# Fitting a nanobody to an acidic surface of a phage T4 protein

A surface that mixes carboxylates with exposed hydrophobic side chains poses a double problem: a binder must cover the nonpolar groups while compensating any charges it removes from water. The site considered here, on the uncharacterized 17.5 kDa protein in the tk-vs intergenic region of Enterobacteria phage T4, is such a surface, assembled from helices, a strand and loops.

Target sequence: MIVKYIKGDIVALFAEGKNIAHGCNCFHTMGSGVAGQLTKAFPKILEADKLQTEWGDVTKLGSYSVYEKYFRTHKAYCFNLYTQFQPGPNFEYSALMNCMLELNEFGENKLIKPTIYMPRIGAGIGKGNWDIIEGILDTYSSKLEIVIVDWEPLL

Starting nanobody (VHH, 117 residues): QLQLVESGGGLVQAGGSMRLSCAASGSISILPMGWHRQAPGKQRELVAAIVAEYTKYDDSVKGRFTISRDNTKNTVYLQMNSLKVEDTAVYYCARIRRPGGPLYYYWGQGTQVTVSS

The two are predicted to dock like this:
Amino acid sequence: MIVKYIKGDIVALFAEGKNIAHGCNCFHTMGSGVAGQLTKAFPKILEADKLQTEWGDVTKLGSYSVYEKYFRTHKAYCFNLYTQFQPGPNFEYSALMNCMLELNEFGENKLIKPTIYMPRIGAGIGKGNWDIIEGILDTYSSKLEIVIVDWEPLL
Amino acid sequence: QLQLVESGGGLVQAGGSMRLSCAASGSISILPMGWHRQAPGKQRELVAAIVAEYTKYDDSVKGRFTISRDNTKNTVYLQMNSLKVEDTAVYYCARIRRPGGPLYYYWGQGTQVTVSS
């Protein structure tokens, strides 16, 4: 369930040991947007995409790859959610639904309901409708706590 | 738990056609779905997939096989044309899951396809 909206920096949250998720395409490209910022700071996020999935394989659409980052007392997860096939304005609502089905099962296997920080997945470059995306995130996340992280514009 | 039941297999002569069906116990409209096969002495392999609006085929069946689905019947189909002896296998329908994920692949009994020369 979405439990709150915050303003913040998802890169900093991952660096602090929070679990995060972001949308990506199926072609191993993370050069722009949130994915670009994340992979610039954590190249292993893209490495996980490349090691766990094949370039241009449509069968990964609606699944995820994961980078596990180890901290002294725990591990944190970065989930690469395949919410679109092609790069650009090609967000797919059914892909997000399947990503959330898979991610909710990750939460089902945890003793404590995990908190996952994420941007407004699909609403930016992907050109998805956030009201619909928010409804999907709430509907398919009974075993998760979701925090939406809004980036402040730089002035 | 989604249940999948394959049907439509049997004996067919090389060059013939056959249609397999996979009946689901619930909605499959948003699920990645696939047909797999296992020939004697070989590992199970993905033959065809339908994911959202996209389809994917193994090179050995491309142009001969067509995957489709009917969301009103919760059914996935595999139309197999120009069948070859090498297509002889047990065919399984499955929901496609993330690689290395939980062991929630439920392989049913499958349906035997035998292509005679």

All structures and outcomes described here are model predictions, and none has been measured. Numbering is sequential along each chain rather than by an antibody scheme, and residues belong to the nanobody unless marked as the target's.

Initially, CDR1 rests against the target helix bearing Ser94, Met97 and Asn98. CDR2 covers target Val58, Leu61 and Phe85, while CDR3 reaches target Tyr64, Glu102 and Glu105. Each candidate is made from, and compared with, the best design so far, called the parent.

## Tyr54→Met

Replacing Tyr54 of CDR2 with methionine gives a large predicted loss. The tyrosine lies against target Val58, Leu61 and Phe85 and hydrogen-bonds to target Glu92, whereas the candidate cannot be placed reliably on the target. A flexible thioether probably substitutes poorly for a broad ring with a polar tip.

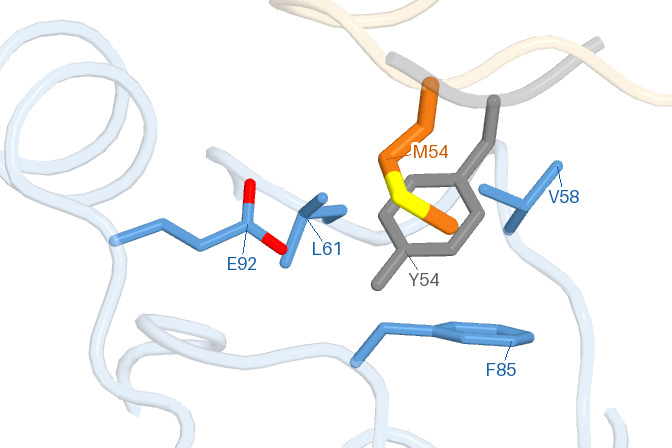
Tyr54→Met, with the old side chain in gray, the new one in orange, and target Val58, Leu61, Phe85 and Glu92 in blue. Each close-up shows one of several predicted models, with close polar atoms joined by dashes; a bond that most other predictions lack is treated as absent in the text.

## Arg98→Glu + Pro99→Leu

A large predicted loss follows Arg98→Glu + Pro99→Leu in CDR3. In the parent, Arg98 contacts target Tyr64 and Glu102, hydrogen-bonding to the latter through its backbone, and Pro99 grazes target Gln52. No dependable binding geometry remains. Charge repulsion and a loosened loop are both plausible, but their effects cannot be separated.

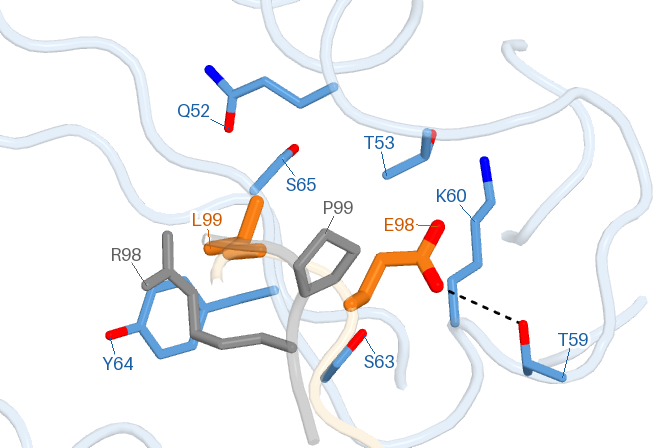
Arg98→Glu + Pro99→Leu near target Gln52, Thr59 and Tyr64.

## Leu31→Phe + Ala52→Val

Together, Leu31→Phe in CDR1 and Ala52→Val in CDR2 leave the prediction essentially unchanged. Both original residues make only glancing contact, while Phe31 settles against target Leu101 and Val52 against target Leu61. This may be offset elsewhere, since Pro32 leaves target Asn98 and Arg98 loses its backbone hydrogen bond to target Glu102. Neither mutation is kept.

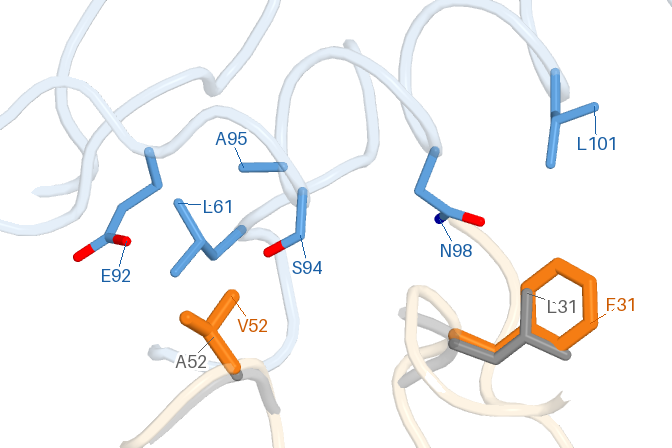
Leu31→Phe + Ala52→Val with target Leu61, Glu92, Asn98 and Leu101.

## Ser29→Phe

The CDR1 mutation Ser29→Phe produces a predicted loss. Neither side chain engages the target steadily, so the ring adds hydrophobic surface without a partner. Arg98 loses its backbone hydrogen bond to target Glu102, but Arg95 gains a salt bridge there, and these mixed changes do not clearly explain the result.

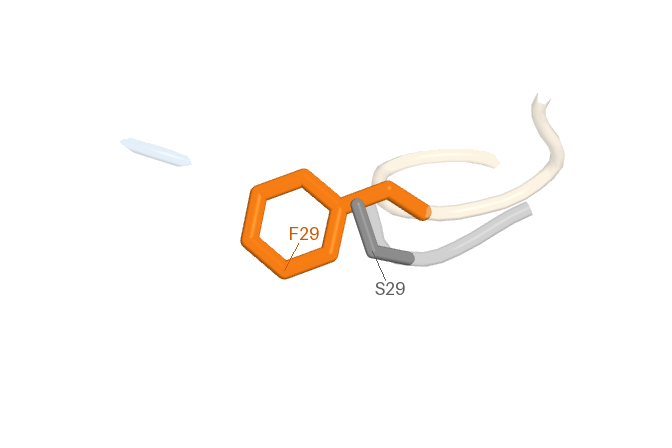
Ser29→Phe, with no target residue near enough to draw.

## Glu53→Arg

Reversing a CDR2 charge with Glu53→Arg yields a predicted gain. The glutamate has no stable partner, whereas arginine forms a salt bridge with target Glu92, and the other contacts hold. The likely benefit is that a potentially repulsive neighbour of this loop carboxylate becomes an attractive one. This candidate becomes the parent.

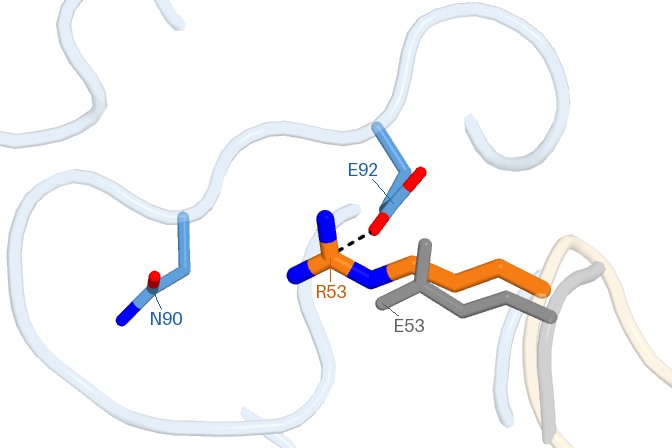
Glu53→Arg beside target Asn90 and Glu92.

## Arg53→Gly

With Arg53→Gly, the result is a predicted loss. The salt bridge to target Glu92 disappears, and Ile30 withdraws from target Ser94 and Tyr140. A hydrogen bond from Tyr54 to target Glu92 is among the new contacts, but these apparently cannot replace the ion pair.

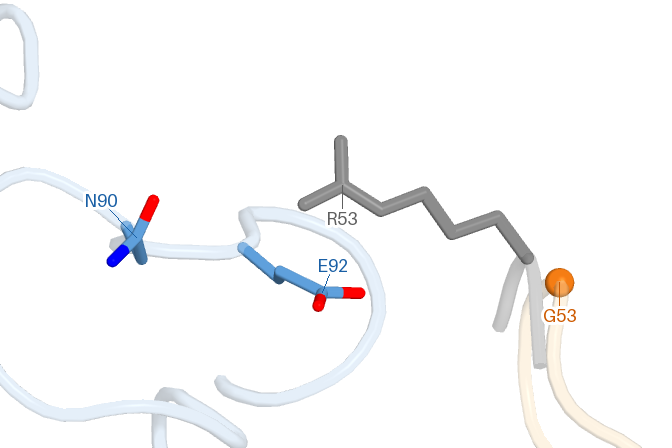
Arg53→Gly beside target Asn90 and Glu92.

## Ser29→Phe in the Arg53 parent

In this background, Ser29→Phe makes no appreciable difference to the prediction. Position 29 still lacks a lasting target contact. Val51 gains packing against target Val58 while Arg98 releases target Tyr64, among other shifts that may roughly cancel. The parent keeps its serine.

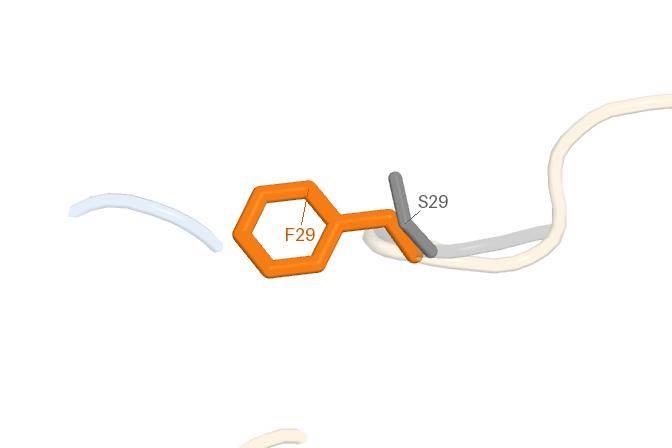
Ser29→Phe in the Arg53 parent, with no target residue within drawing range.

## Ala52→Val

On its own, Ala52→Val is predicted to be about neutral. Alanine only brushes target Leu61, Glu92 and Ser94, while valine presses against them and reaches target Ala95. Ile30, however, loses contact with target Ser94 and Tyr140, suggesting that the added bulk merely redistributes packing. Valine is not adopted.

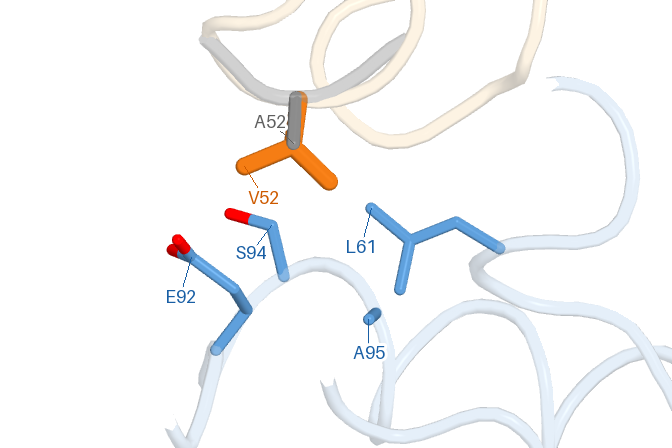
Ala52→Val among target Leu61, Glu92, Ser94 and Ala95.

## Ile30→Arg + Pro32→Tyr

Combining Ile30→Arg + Pro32→Tyr in CDR1 causes a large predicted loss. The parent's Ile30 sits against target Ser94, Met97, Leu101 and Tyr140, and Pro32 against target Asn98. The candidate has no well-defined bound position. A charge on a largely nonpolar patch, a bulky ring in place of a compact one, or both could be responsible.

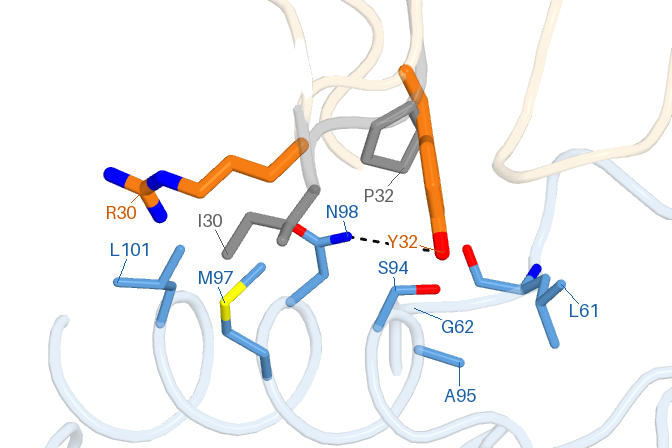
Ile30→Arg + Pro32→Tyr facing target Leu61, Ser94, Met97, Asn98 and Leu101.

## Ile30→Val + Arg97→Asn

The candidate carrying Ile30→Val + Arg97→Asn shows a large predicted loss. Valine retains target Ser94 and Met97 but no longer reaches target Leu101 or Tyr140. In CDR3, the short, neutral asparagine gives up the salt bridges to target Glu102 and Glu105. Packing and charge pairing recede together, so neither mutation can be singled out.

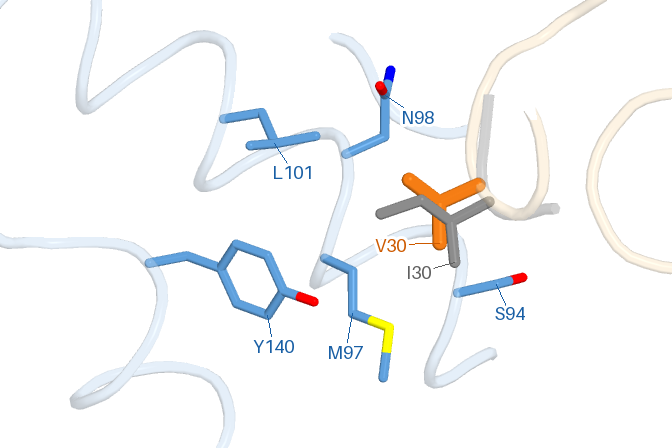
Ile30→Val with target Ser94, Met97, Leu101 and Tyr140.

## Val51→Ile + Arg53→Gly

Pairing Val51→Ile with Arg53→Gly in CDR2 leads to a large predicted loss. Isoleucine extends the contact with target Leu61 to target Val58 and Thr59, while glycine forfeits the salt bridge to target Glu92. Because Arg53→Gly alone costs less in the same parent, isoleucine appears to add a penalty despite touching more of the target.

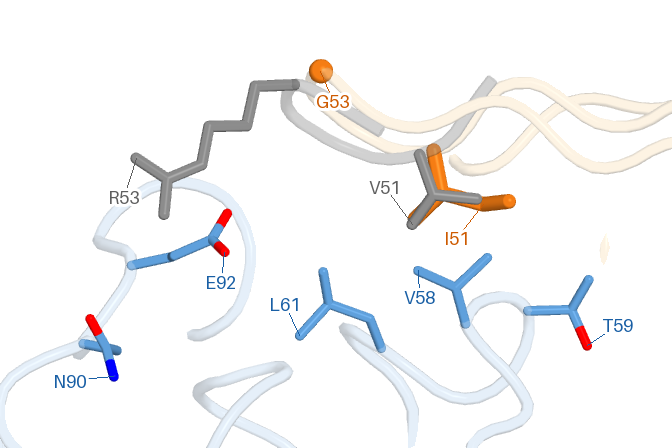
Val51→Ile + Arg53→Gly with target Val58, Thr59, Leu61 and Glu92.

## Val51→Ala

Trimming Val51 to alanine leaves the candidate about level with its parent. The remaining methyl group still meets target Leu61, which suggests that valine's branches are dispensable. In CDR3, the Arg98 hydrogen bond moves to the backbone of target Tyr64. The parent is unchanged.

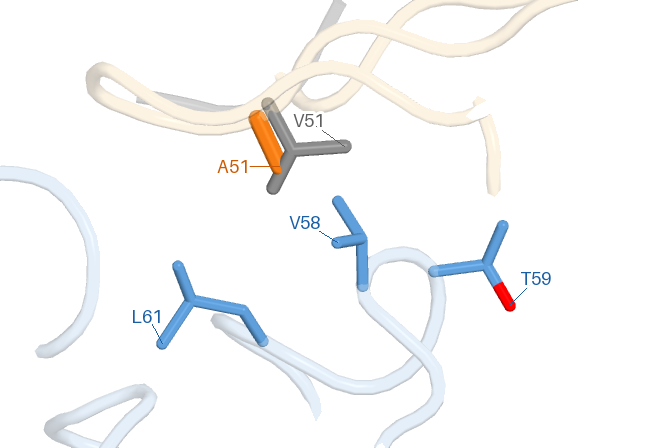
Val51→Ala next to target Val58, Thr59 and Leu61.

## Leu31→Phe + Val51→Ala

A predicted gain accompanies Leu31→Phe + Val51→Ala. Phenylalanine lies against target Asn98 and Leu101, which leucine only skims, and Ala51 contacts target Val58 and Leu61. Arg98 also acquires a salt bridge to target Asp57, while Pro32 loosens from target Asn98.

Since Val51→Ala alone is neutral, the ring's fuller coverage of the helix probably makes the difference here. Phe31 brings no gain in the earlier pairing with Val52, however, so its value may depend on its surroundings. Both mutations join Arg53 in the new parent.

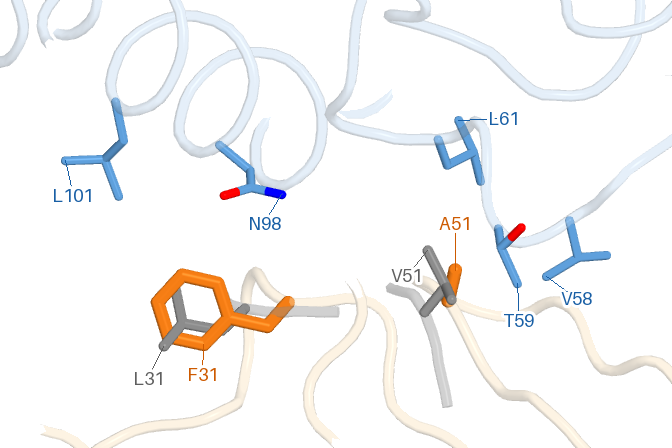
Leu31→Phe + Val51→Ala with target Val58, Leu61, Asn98 and Leu101.

## Arg53→Pro

Substituting proline for Arg53 brings a large predicted loss. The salt bridge with target Glu92 dwindles to a marginal touch, although the Ile30 backbone gains a hydrogen bond to target Asn98. Like glutamate and glycine, proline offers the carboxylate no positive charge, and its constrained backbone may also distort CDR2.

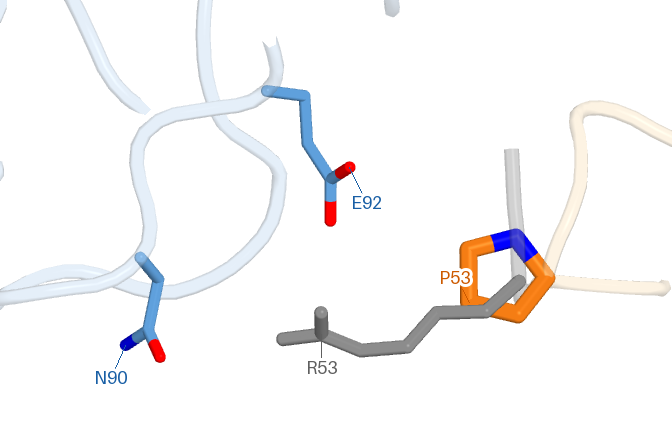
Arg53→Pro beside target Asn90 and Glu92.

## Ala52→Val in the Phe31, Ala51, Arg53 parent

Here Ala52→Val incurs a large predicted loss. Ala52 now rests directly against target Glu92, and with valine no reliable complex emerges. The same mutation is tolerated in earlier backgrounds where alanine makes only light contact, so this parent may sit too closely to admit a branched side chain.

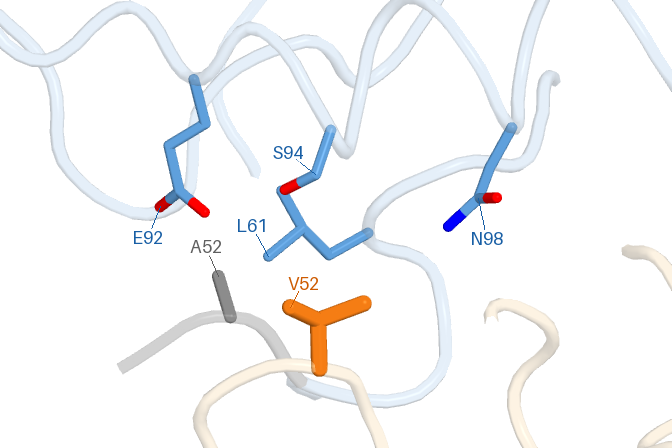
Ala52→Val among target Leu61, Glu92, Ser94 and Asn98.

## Ser29→Phe in the Phe31, Ala51, Arg53 parent

Introducing Ser29→Phe into this parent results in a predicted loss. Serine scarcely reaches target Ser94, whereas phenylalanine lies against target Ser94 and Met97 with no other contact lost. The contacts therefore leave the outcome unexplained, although the ring helps in none of the backgrounds examined.

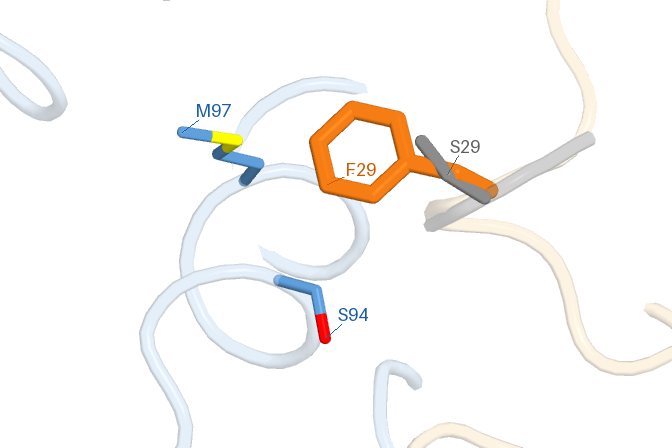
Ser29→Phe near target Ser94 and Met97.

## Phe31→Asp

For Phe31→Asp, the predicted loss is large. Aspartate abandons target Leu101 and only grazes target Asn98, and Arg98 loses its salt bridge to target Asp57. A short carboxylate is presumably ill suited to covering a leucine on an acidic surface, consistent with a preference for hydrophobic bulk at position 31.

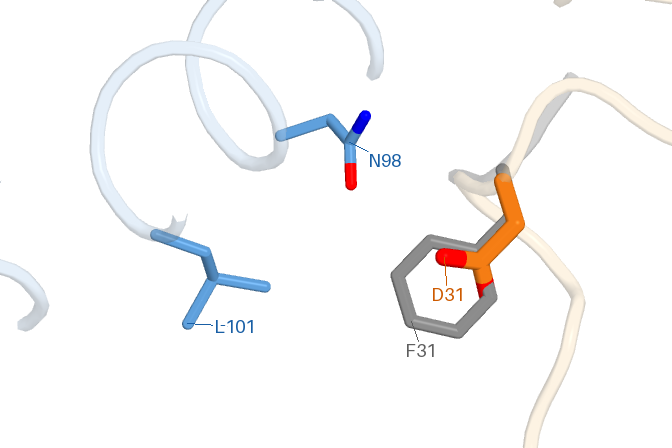
Phe31→Asp opposite target Asn98 and Leu101.

## Pro32→Val

Exchanging Pro32 for valine gives a predicted gain. Proline lies only loosely near target Thr59, Leu61 and Asn98, whereas valine makes firm contact with target Thr59. The Ile30 backbone gains a hydrogen bond to target Asn98 as Phe31 moves off that residue. Removing the proline ring may let CDR1 settle while preserving a compact nonpolar side chain. Val32 is carried forward.

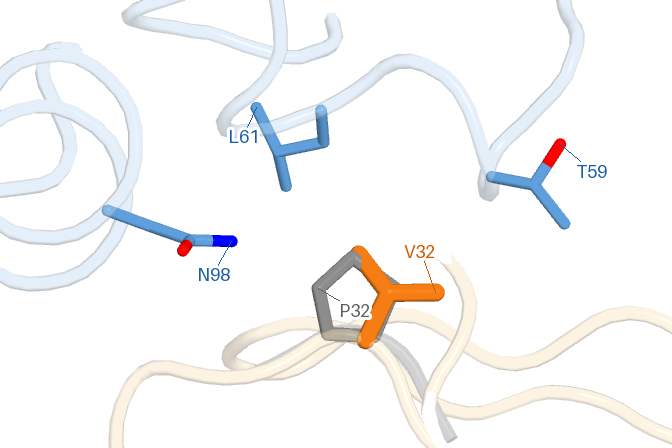
Pro32→Val with target Thr59, Leu61 and Asn98.

## Arg97→Tyr

The CDR3 mutation Arg97→Tyr registers a predicted loss. Tyrosine still lies against target Glu102 but cannot reproduce the salt bridges to target Glu102 and Glu105, and the Ile30 backbone bond to target Asn98 also lapses. Position 97 thus seems to need charge as well as bulk, and arginine stays.

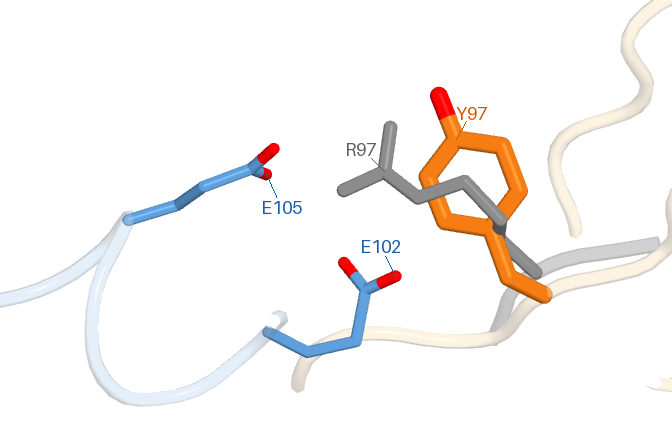
Arg97→Tyr facing target Glu102 and Glu105.

## Leu31→Phe + Pro32→Val + Val51→Ala + Glu53→Arg

The best design overall carries these four mutations. It shows a large predicted gain over the starting nanobody and has a confidently modelled interface.

Final sequence: QLQLVESGGGLVQAGGSMRLSCAASGSISIFVMGWHRQAPGKQRELVAAIAARYTKYDDSVKGRFTISRDNTKNTVYLQMNSLKVEDTAVYYCARIRRPGGPLYYYWGQGTQVTVSS

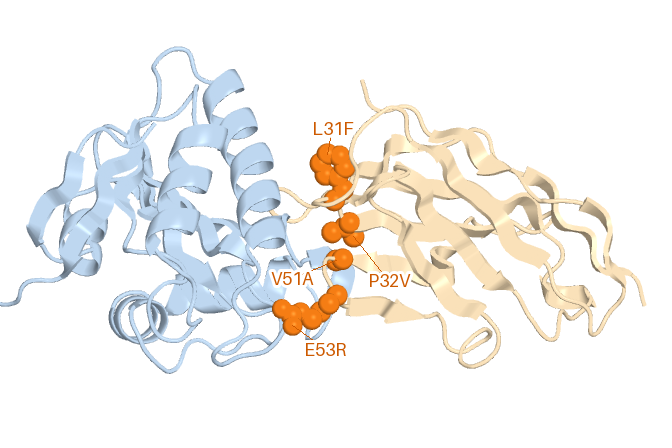
The final complex, with the target in pale blue, the nanobody in pale orange and side chains that differ from the start as orange spheres.

## What the target asks of a binder

The predictions favor positive side chains opposite the target's carboxylates. The evidence is clearest for Arg53 with target Glu92 and Arg97 with target Glu102 and Glu105. The final model also pairs Lys56 and Arg98 with target Asp57, and Arg95 with target Glu102, although no candidate isolates their contributions. Nearby, Pro99 and the Gly100 backbone engage the target strand at Tyr64.

On the nonpolar patches, the predictions favor aromatic rings: Tyr54 over target Val58, Leu61 and Phe85, and Phe31 against target Leu101. Ile30 covers target Met97 and Leu101, though it is varied only in paired mutations. Compact side chains suit the positions between, with Val32 against target Thr59 and alanine at 51 and 52.

The predictions disfavor removing the charge at 53 or 97, methionine at 54, aspartate at 31 and phenylalanine at 29. Added bulk at 51 or 52 is neutral at best and sometimes costly. More contact does not by itself bring a predicted gain, so each mutation is best judged in the parent that will carry it.